The starting design is a 90-residue helical minibinder that lays its second helix across a mostly helical face of its target, a DUF2508 domain-containing protein from Eubacteriales. All structures and binding outcomes here are predicted, and none has been measured.

Target sequence: MMEAAAKRPPALQRVARALTEDRQERLDREACQVLPLEEQLRRCLAQMRQNQMCFDLETEPELIDALIYEYQAIQSRYRYYQRKARAQGLRAIL

Starting binder: SSISEDEAIEKLYEAGDDVVEEYVEKHGVSEVEGLRLLYKIYKAIFVVFTNSENIEDELIEALDKIMEKVGDKDIKEKLRDEAEEVLDEL

This is the structural model for those sequences.
Amino acid sequence: MMEAAAKRPPALQRVARALTEDRQERLDREACQVLPLEEQLRRCLAQMRQNQMCFDLETEPELIDALIYEYQAIQSRYRYYQRKARAQGLRAIL
Amino acid sequence: SSISEDEAIEKLYEAGDDVVEEYVEKHGVSEVEGLRLLYKIYKAIFVVFTNSENIEDELIEALDKIMEKVGDKDIKEKLRDEAEEVLDEL
Repeated sequence: MMEAAAKRPPALQRVARALTEDRQERLDREACQVLPLEEQLRRCLAQMRQNQMCFDLETEPELIDALIYEYQAIQSRYRYYQRKARAQGLRAIL
Repeated sequence: SSISEDEAIEKLYEAGDDVVEEYVEKHGVSEVEGLRLLYKIYKAIFVVFTNSENIEDELIEALDKIMEKVGDKDIKEKLRDEAEEVLDEL
């Protein structure tokens, strides 16, 4: 959660924050694009578990509908990675 | 002619959508209850297609089990029939 930078921090704090944000942005890119297929499958499974937990708690129809769209997207990514893993002789972790 | 697994899954999603919409309209259940039923159907489709070597039998069994709780034999048979039609194209 962005704490909100409602006011400009001092120059040293801006430099430290920028360095931290660069590192986090790099980690985010690595999580999405360079991770091994096995890790991508694990991430999809974790995202599906989180989606189901949110779904079980949610009561608003529009938000439930959004969770269903998200679920389909995660499933599609899982199937893509599973096909690639099977082509390389790997098995799905589950 | 033959369709891909991804095409079959899309058609099964559509069959689930149609059946749940009919269920909600026929029985006057809440939209939320309908969406919760739909989520179970989508999960079953995914699990069978990603984990099963005998997709046809396992999908029909899973969908029948979900729809037994609905208490409407016609709705259950409609989903089964549409699923079988899609699976015959696979």

Along the binder's second helix, E31, V32 and L35 cover a nonpolar patch formed by target P61, I64 and I68. Binder R36, Y39, Y42 and K43 occupy the middle of the site, around target F55 and Y71, while binder F46 and T50 reach target Y78. The first helix adds D6, I9 and Y13. This design is the first template, the best design so far, from which each mutant is made and against which it is judged.

## Y39E and K43L

Together, Y39E and K43L make the binder far less likely to bind, by the model. In the template, both residues hydrogen-bond to target Q52 and lie against target Y71. The mutant cannot be placed reliably, so its contacts are unknown and neither substitution can be singled out.

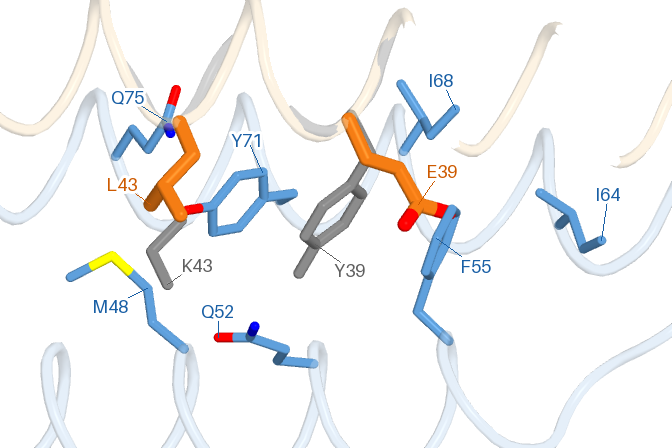
Y39E and K43L overlaid on the template's pose near target Q52, F55 and Y71, with old side chains gray, new ones orange and target residues blue. In every panel, a dashed line is a polar contact in that particular model; the discussion ignores those that don't recur across predictions.

## I9D and V32F

The pair I9D and V32F is computed to be strongly unfavorable. Binder I9 normally rests on target R79, and binder V32 on target P61 and I64. No dependable arrangement emerges for the mutant; lost nonpolar contact at 9 and crowding at 32 are both plausible causes.

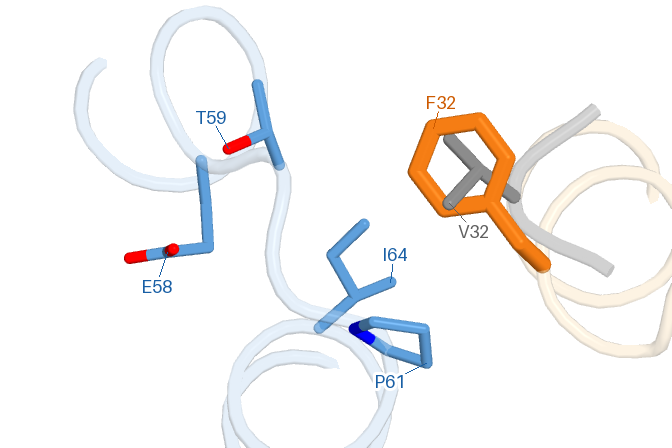
V32F beside target P61 and I64.

## K43S and T50V

With K43S and T50V, binding is more likely, by the model. Serine 43 trades the lysine's hydrogen bond to target Q52 for one to target Y71. Valine 50 keeps the threonine's contacts, and a methyl in place of a hydroxyl may better suit the ring of target Y78. Either change could be responsible, and both enter the template.

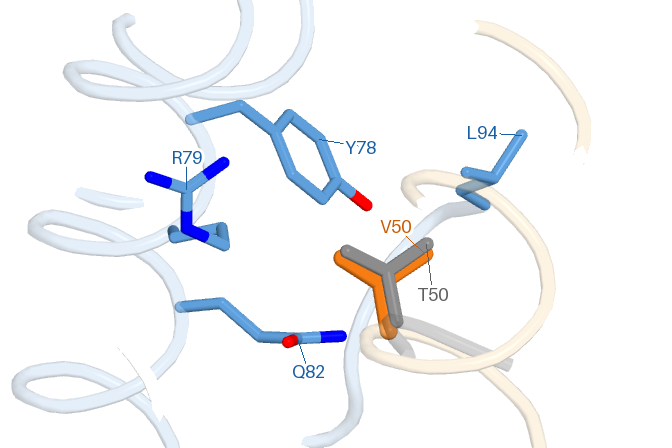
T50V among target Y78, R79 and Q82.

## D6Y and E31F

Combining D6Y with E31F is computed to be unfavorable. Binder D6 forms salt bridges with target R79 and R83, whereas tyrosine finds no lasting partner. Phenylalanine 31 still meets target P61, so the lost charge pairing seems the likelier cause.

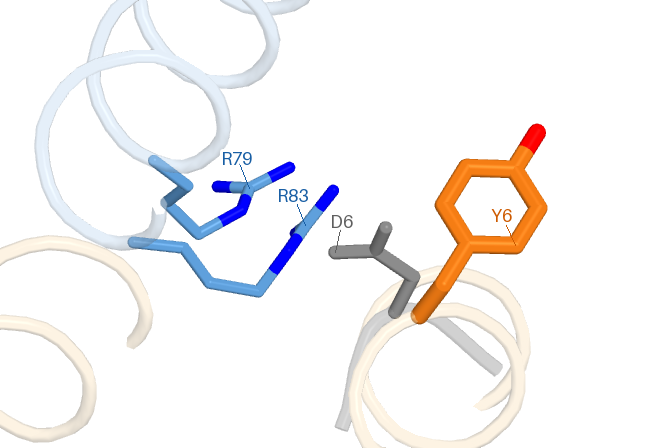
D6Y near target R79 and R83.

## R36F and Y39L

The model finds the R36F and Y39L mutant much less likely to bind. In the template, R36 hydrogen-bonds to the backbone of target F55 and E58, and binder Y39 to target N51 and the backbone of target Q52. Neither new side chain can make such bonds, which may be why no convincing complex appears.

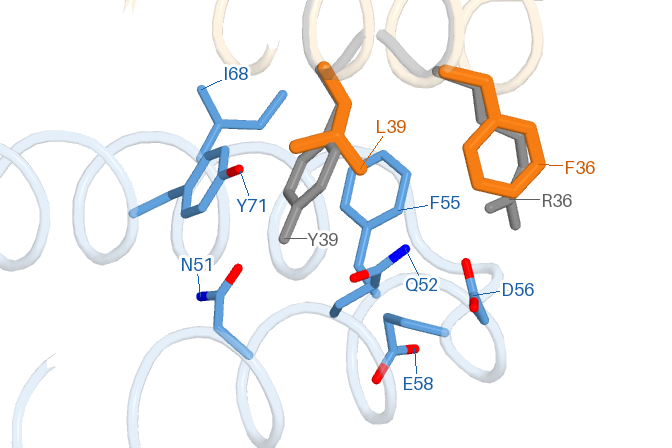
R36F and Y39L overlaid on the template's pose near target N51, Q52, F55 and E58.

## E31N and V50K

E31N with V50K lowers the modelled likelihood of binding. Asparagine 31 loses touch with target P61. Lysine 50 still meets target Y78, but gives up contact with target R79 and the backbone hydrogen bonds to target Q82 and R86. Both ends of the helix appear to loosen.

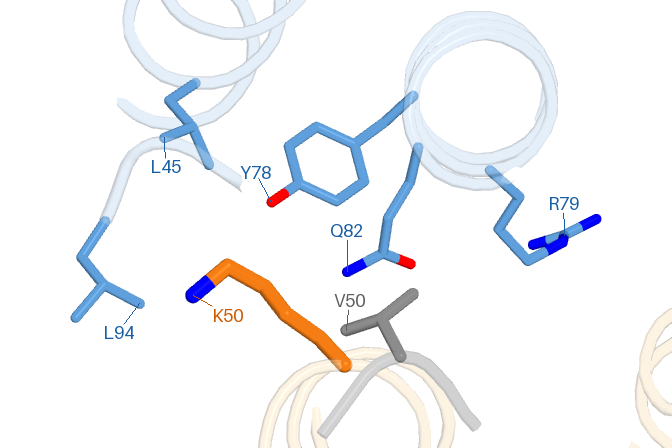
V50K beside target Y78, R79 and Q82.

## V50W

On its own, V50W is computed to be highly unfavorable. The valine fits against target Y78 and R79, while the tryptophan mutant has no trustworthy placement. A site that accepts threonine and valine probably lacks room for an indole ring.

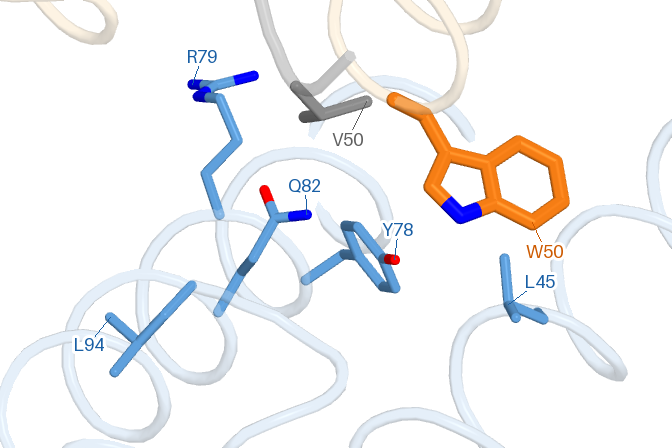
V50W near target L45, Y78, R79 and Q82.

## D6Q and Y39H

A mutant carrying D6Q and Y39H is far less likely to bind, by the model. Glutamine 6 hydrogen-bonds to target R79 but cannot form the aspartate's salt bridges. Histidine 39 still bonds to target N51 and Q52 and touches the neighboring rings. The lost charge may matter, though the contacts do not fully explain so large a drop.

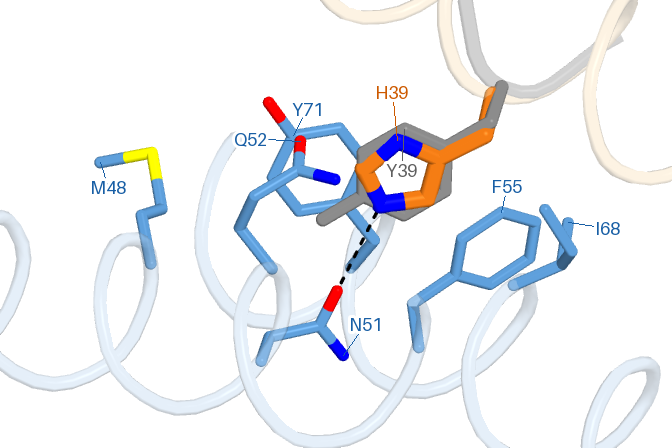
Y39H among target N51, Q52, F55 and Y71.

## Y13Q

The substitution Y13Q is computed to be favorable. The tyrosine leans on target Q72 and hydrogen-bonds to target Q75; the glutamine bonds directly to target Q72. A flexible amide may match this polar spot better than a bulky ring. The template now includes Q13.

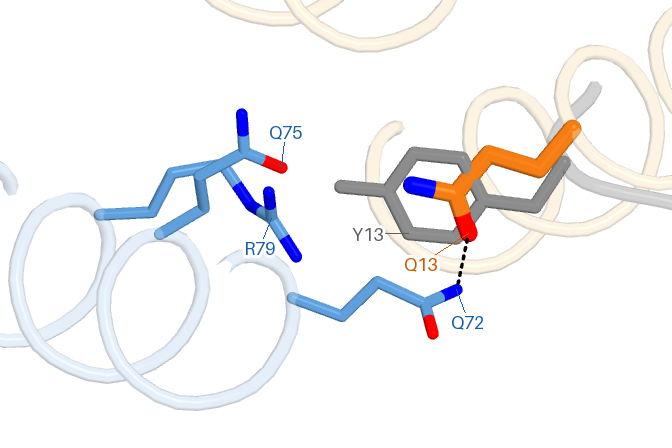
Y13Q near target Q72, Q75 and R79.

## F46S and V50S

F46S and V50S together sharply reduce the modelled chance of binding. Serine 46 touches target Y71 and Q75 but loses the phenylalanine's reach to target M48 and Y78, and serine 50 loses target R79. These small polar groups probably leave nonpolar surface uncovered.

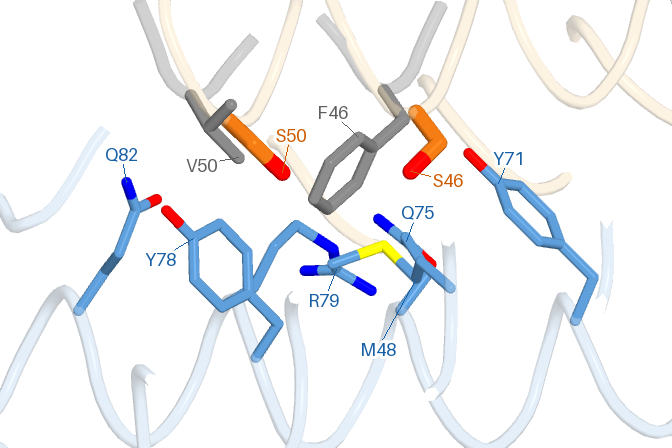
F46S and V50S facing target M48, Q75, Y78 and R79.

## D81E

D81E is computed to be essentially neutral. The position lies on the binder's fourth helix, where neither acid holds a lasting contact with the target. The template keeps D81.

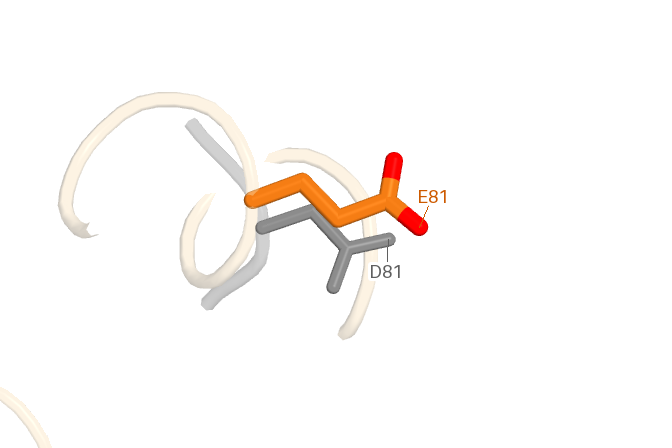
D81E, with no target residue near enough to draw.

## R36I

After R36I, the binder is about as likely to bind as before, by the model. Isoleucine stays against target F55 but lacks the arginine's hydrogen bonds to the target backbone, suggesting that those bonds are dispensable. R36 remains in the template.

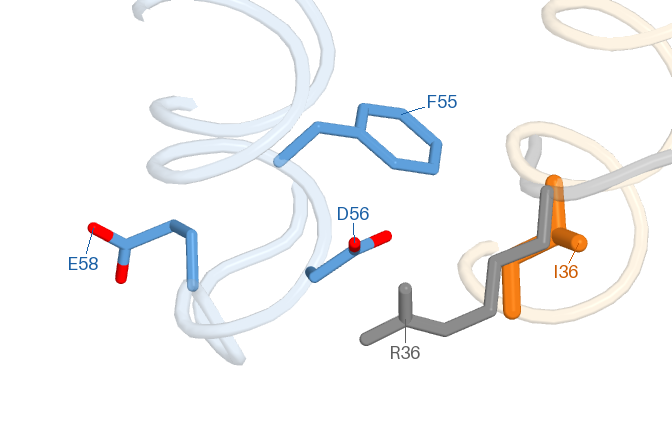
R36I beside target F55, D56 and E58.

## Y39R and Y42F

Y39R paired with Y42F is computed to be favorable. Arginine 39 hydrogen-bonds to target N51 and Q52 while lying against target F55 and Y71, whose rings may welcome its positive charge. Phenylalanine 42 retains the tyrosine's contacts with target I68 and Q72, and binder L35 gains contact with target P61. Both substitutions are carried forward, their separate contributions unknown.

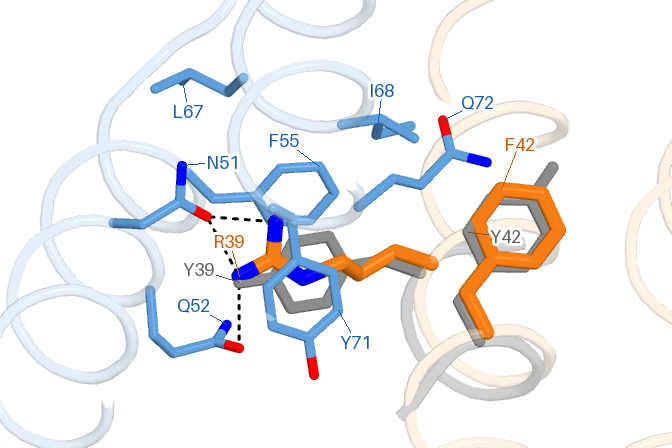
Y39R and Y42F among target N51, Q52, F55, I68, Y71 and Q72.

## R39L

R39L alone makes binding much less likely, by the model. Leucine preserves contact with target F55 and Y71 but forfeits the hydrogen bonds to target N51 and Q52, and binder V50 parts from target R79. Nonpolar contact by itself appears insufficient at position 39.

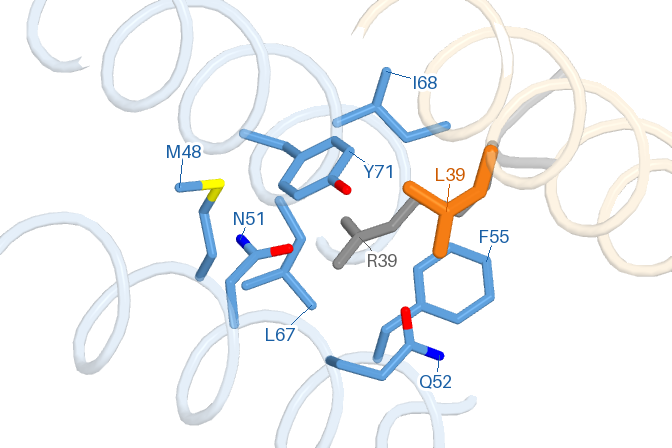
R39L near target N51, Q52, F55 and Y71.

## Q13H and L35H

The combination of Q13H and L35H is computed to be very unfavorable. Both histidines keep their predecessors' partners, although binder S43 loses its hold on target Y71. The local contacts offer little explanation, but a polar ring at 35 may sit poorly against target I64 and I68.

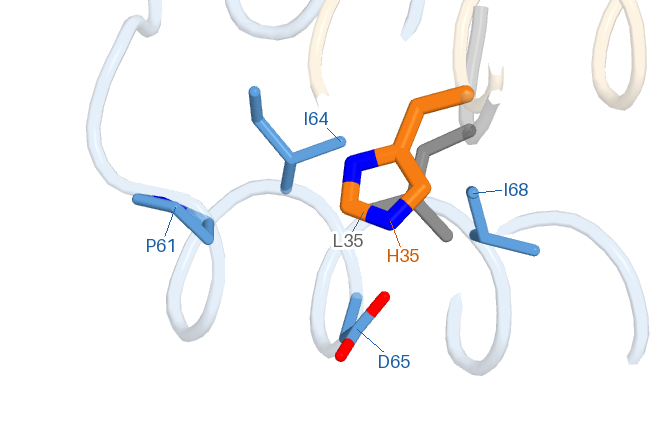
L35H beside target P61, I64, D65 and I68.

## F42Q and F46M

With F42Q and F46M, the modelled likelihood of binding falls steeply. Glutamine 42 no longer reaches target I68, and methionine 46 misses target M48. Binder Q13, S43 and V50 also lose contacts, so one or both rings may help seat the wider interface.

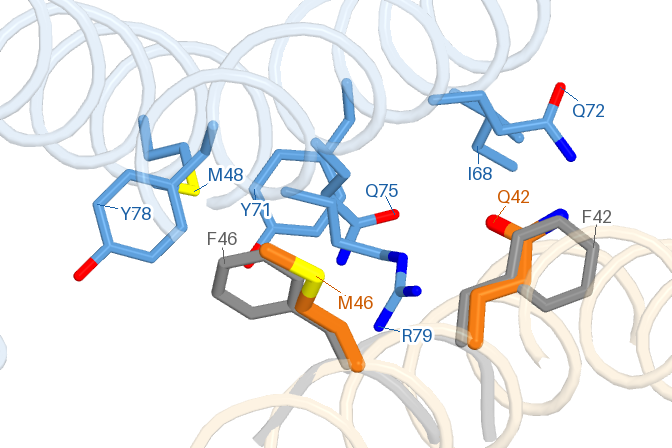
F42Q and F46M facing target M48, I68, Q72 and Y78.

## V32Y and L35Y

Introducing V32Y and L35Y is computed to be strongly unfavorable. Both positions lose target P61, as does binder E31, and tyrosine 35 exchanges target D65 for target F55. Binder S43 and V50 lose contacts too, as though the larger rings displace the helix.

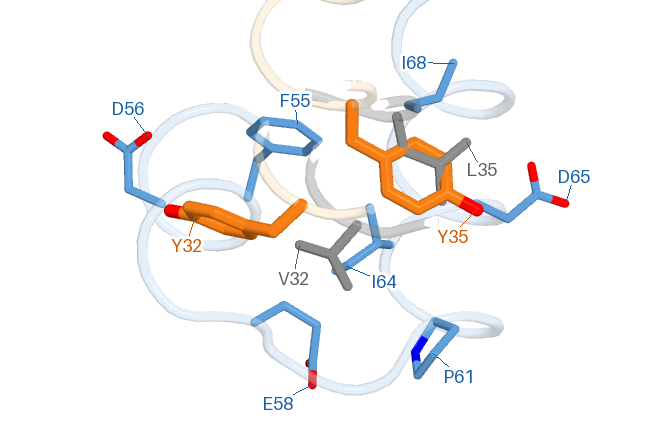
V32Y and L35Y near target F55, P61, I64 and I68.

## Q13H and R39E

The mutant with Q13H and R39E is far less likely to bind, by the model. Histidine 13 touches target Q72 without the glutamine's hydrogen bond. Glutamate 39 stays against target F55 and Y71 but does not bond to target N51 or Q52. The resemblance to R39L points to position 39, though Q13H may contribute.

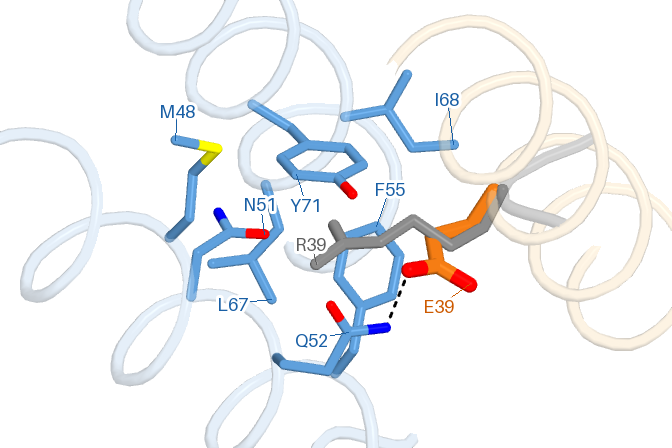
R39E among target N51, Q52, F55 and Y71.

## What the target asks of a binder

The best design carries Y13Q, Y39R, Y42F, K43S and T50V. Its interface is confidently predicted, and it is far more likely to bind than the starting design, by the model.

Final binder: SSISEDEAIEKLQEAGDDVVEEYVEKHGVSEVEGLRLLRKIFSAIFVVFVNSENIEDELIEALDKIMEKVGDKDIKEKLRDEAEEVLDEL

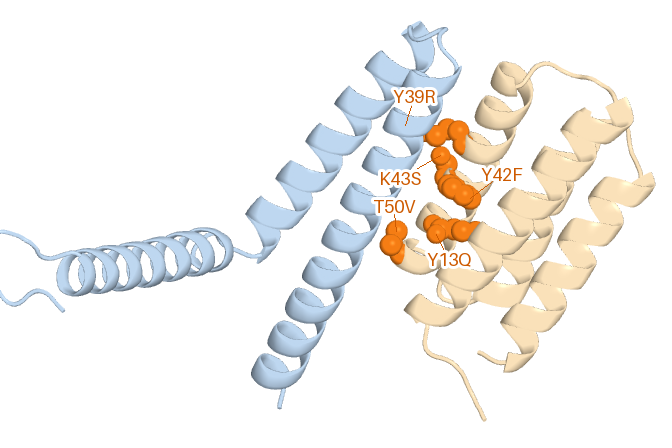
The final complex, with the target pale blue, the binder pale orange and side chains that differ from the start as orange spheres.

At the center, the predictions favor a side chain at binder position 39 that hydrogen-bonds to target N51 and Q52 while lying against target F55 and Y71. Arginine and tyrosine serve. Leucine does not, and mutants containing glutamate or histidine fare badly, the latter despite keeping such bonds.

Around this center, they favor well-sized nonpolar groups on the binder: valine 32 and leucine 35 over target P61 and I64, phenylalanines at 42 and 46, and a compact valine at 50 against target Y78. The preferred polar support is aspartate 6 facing target R79 and R83, glutamine 13 facing target Q72, and serine 43 facing target Y71. Binder position 36 tolerates isoleucine, and 81 tolerates glutamate.

The clearest things to avoid are leucine at 39 and tryptophan at 50. Paired substitutions argue less directly against bulky rings at 32 and 35, polar replacements for the nonpolar contacts, and removal of the negative charge at 6.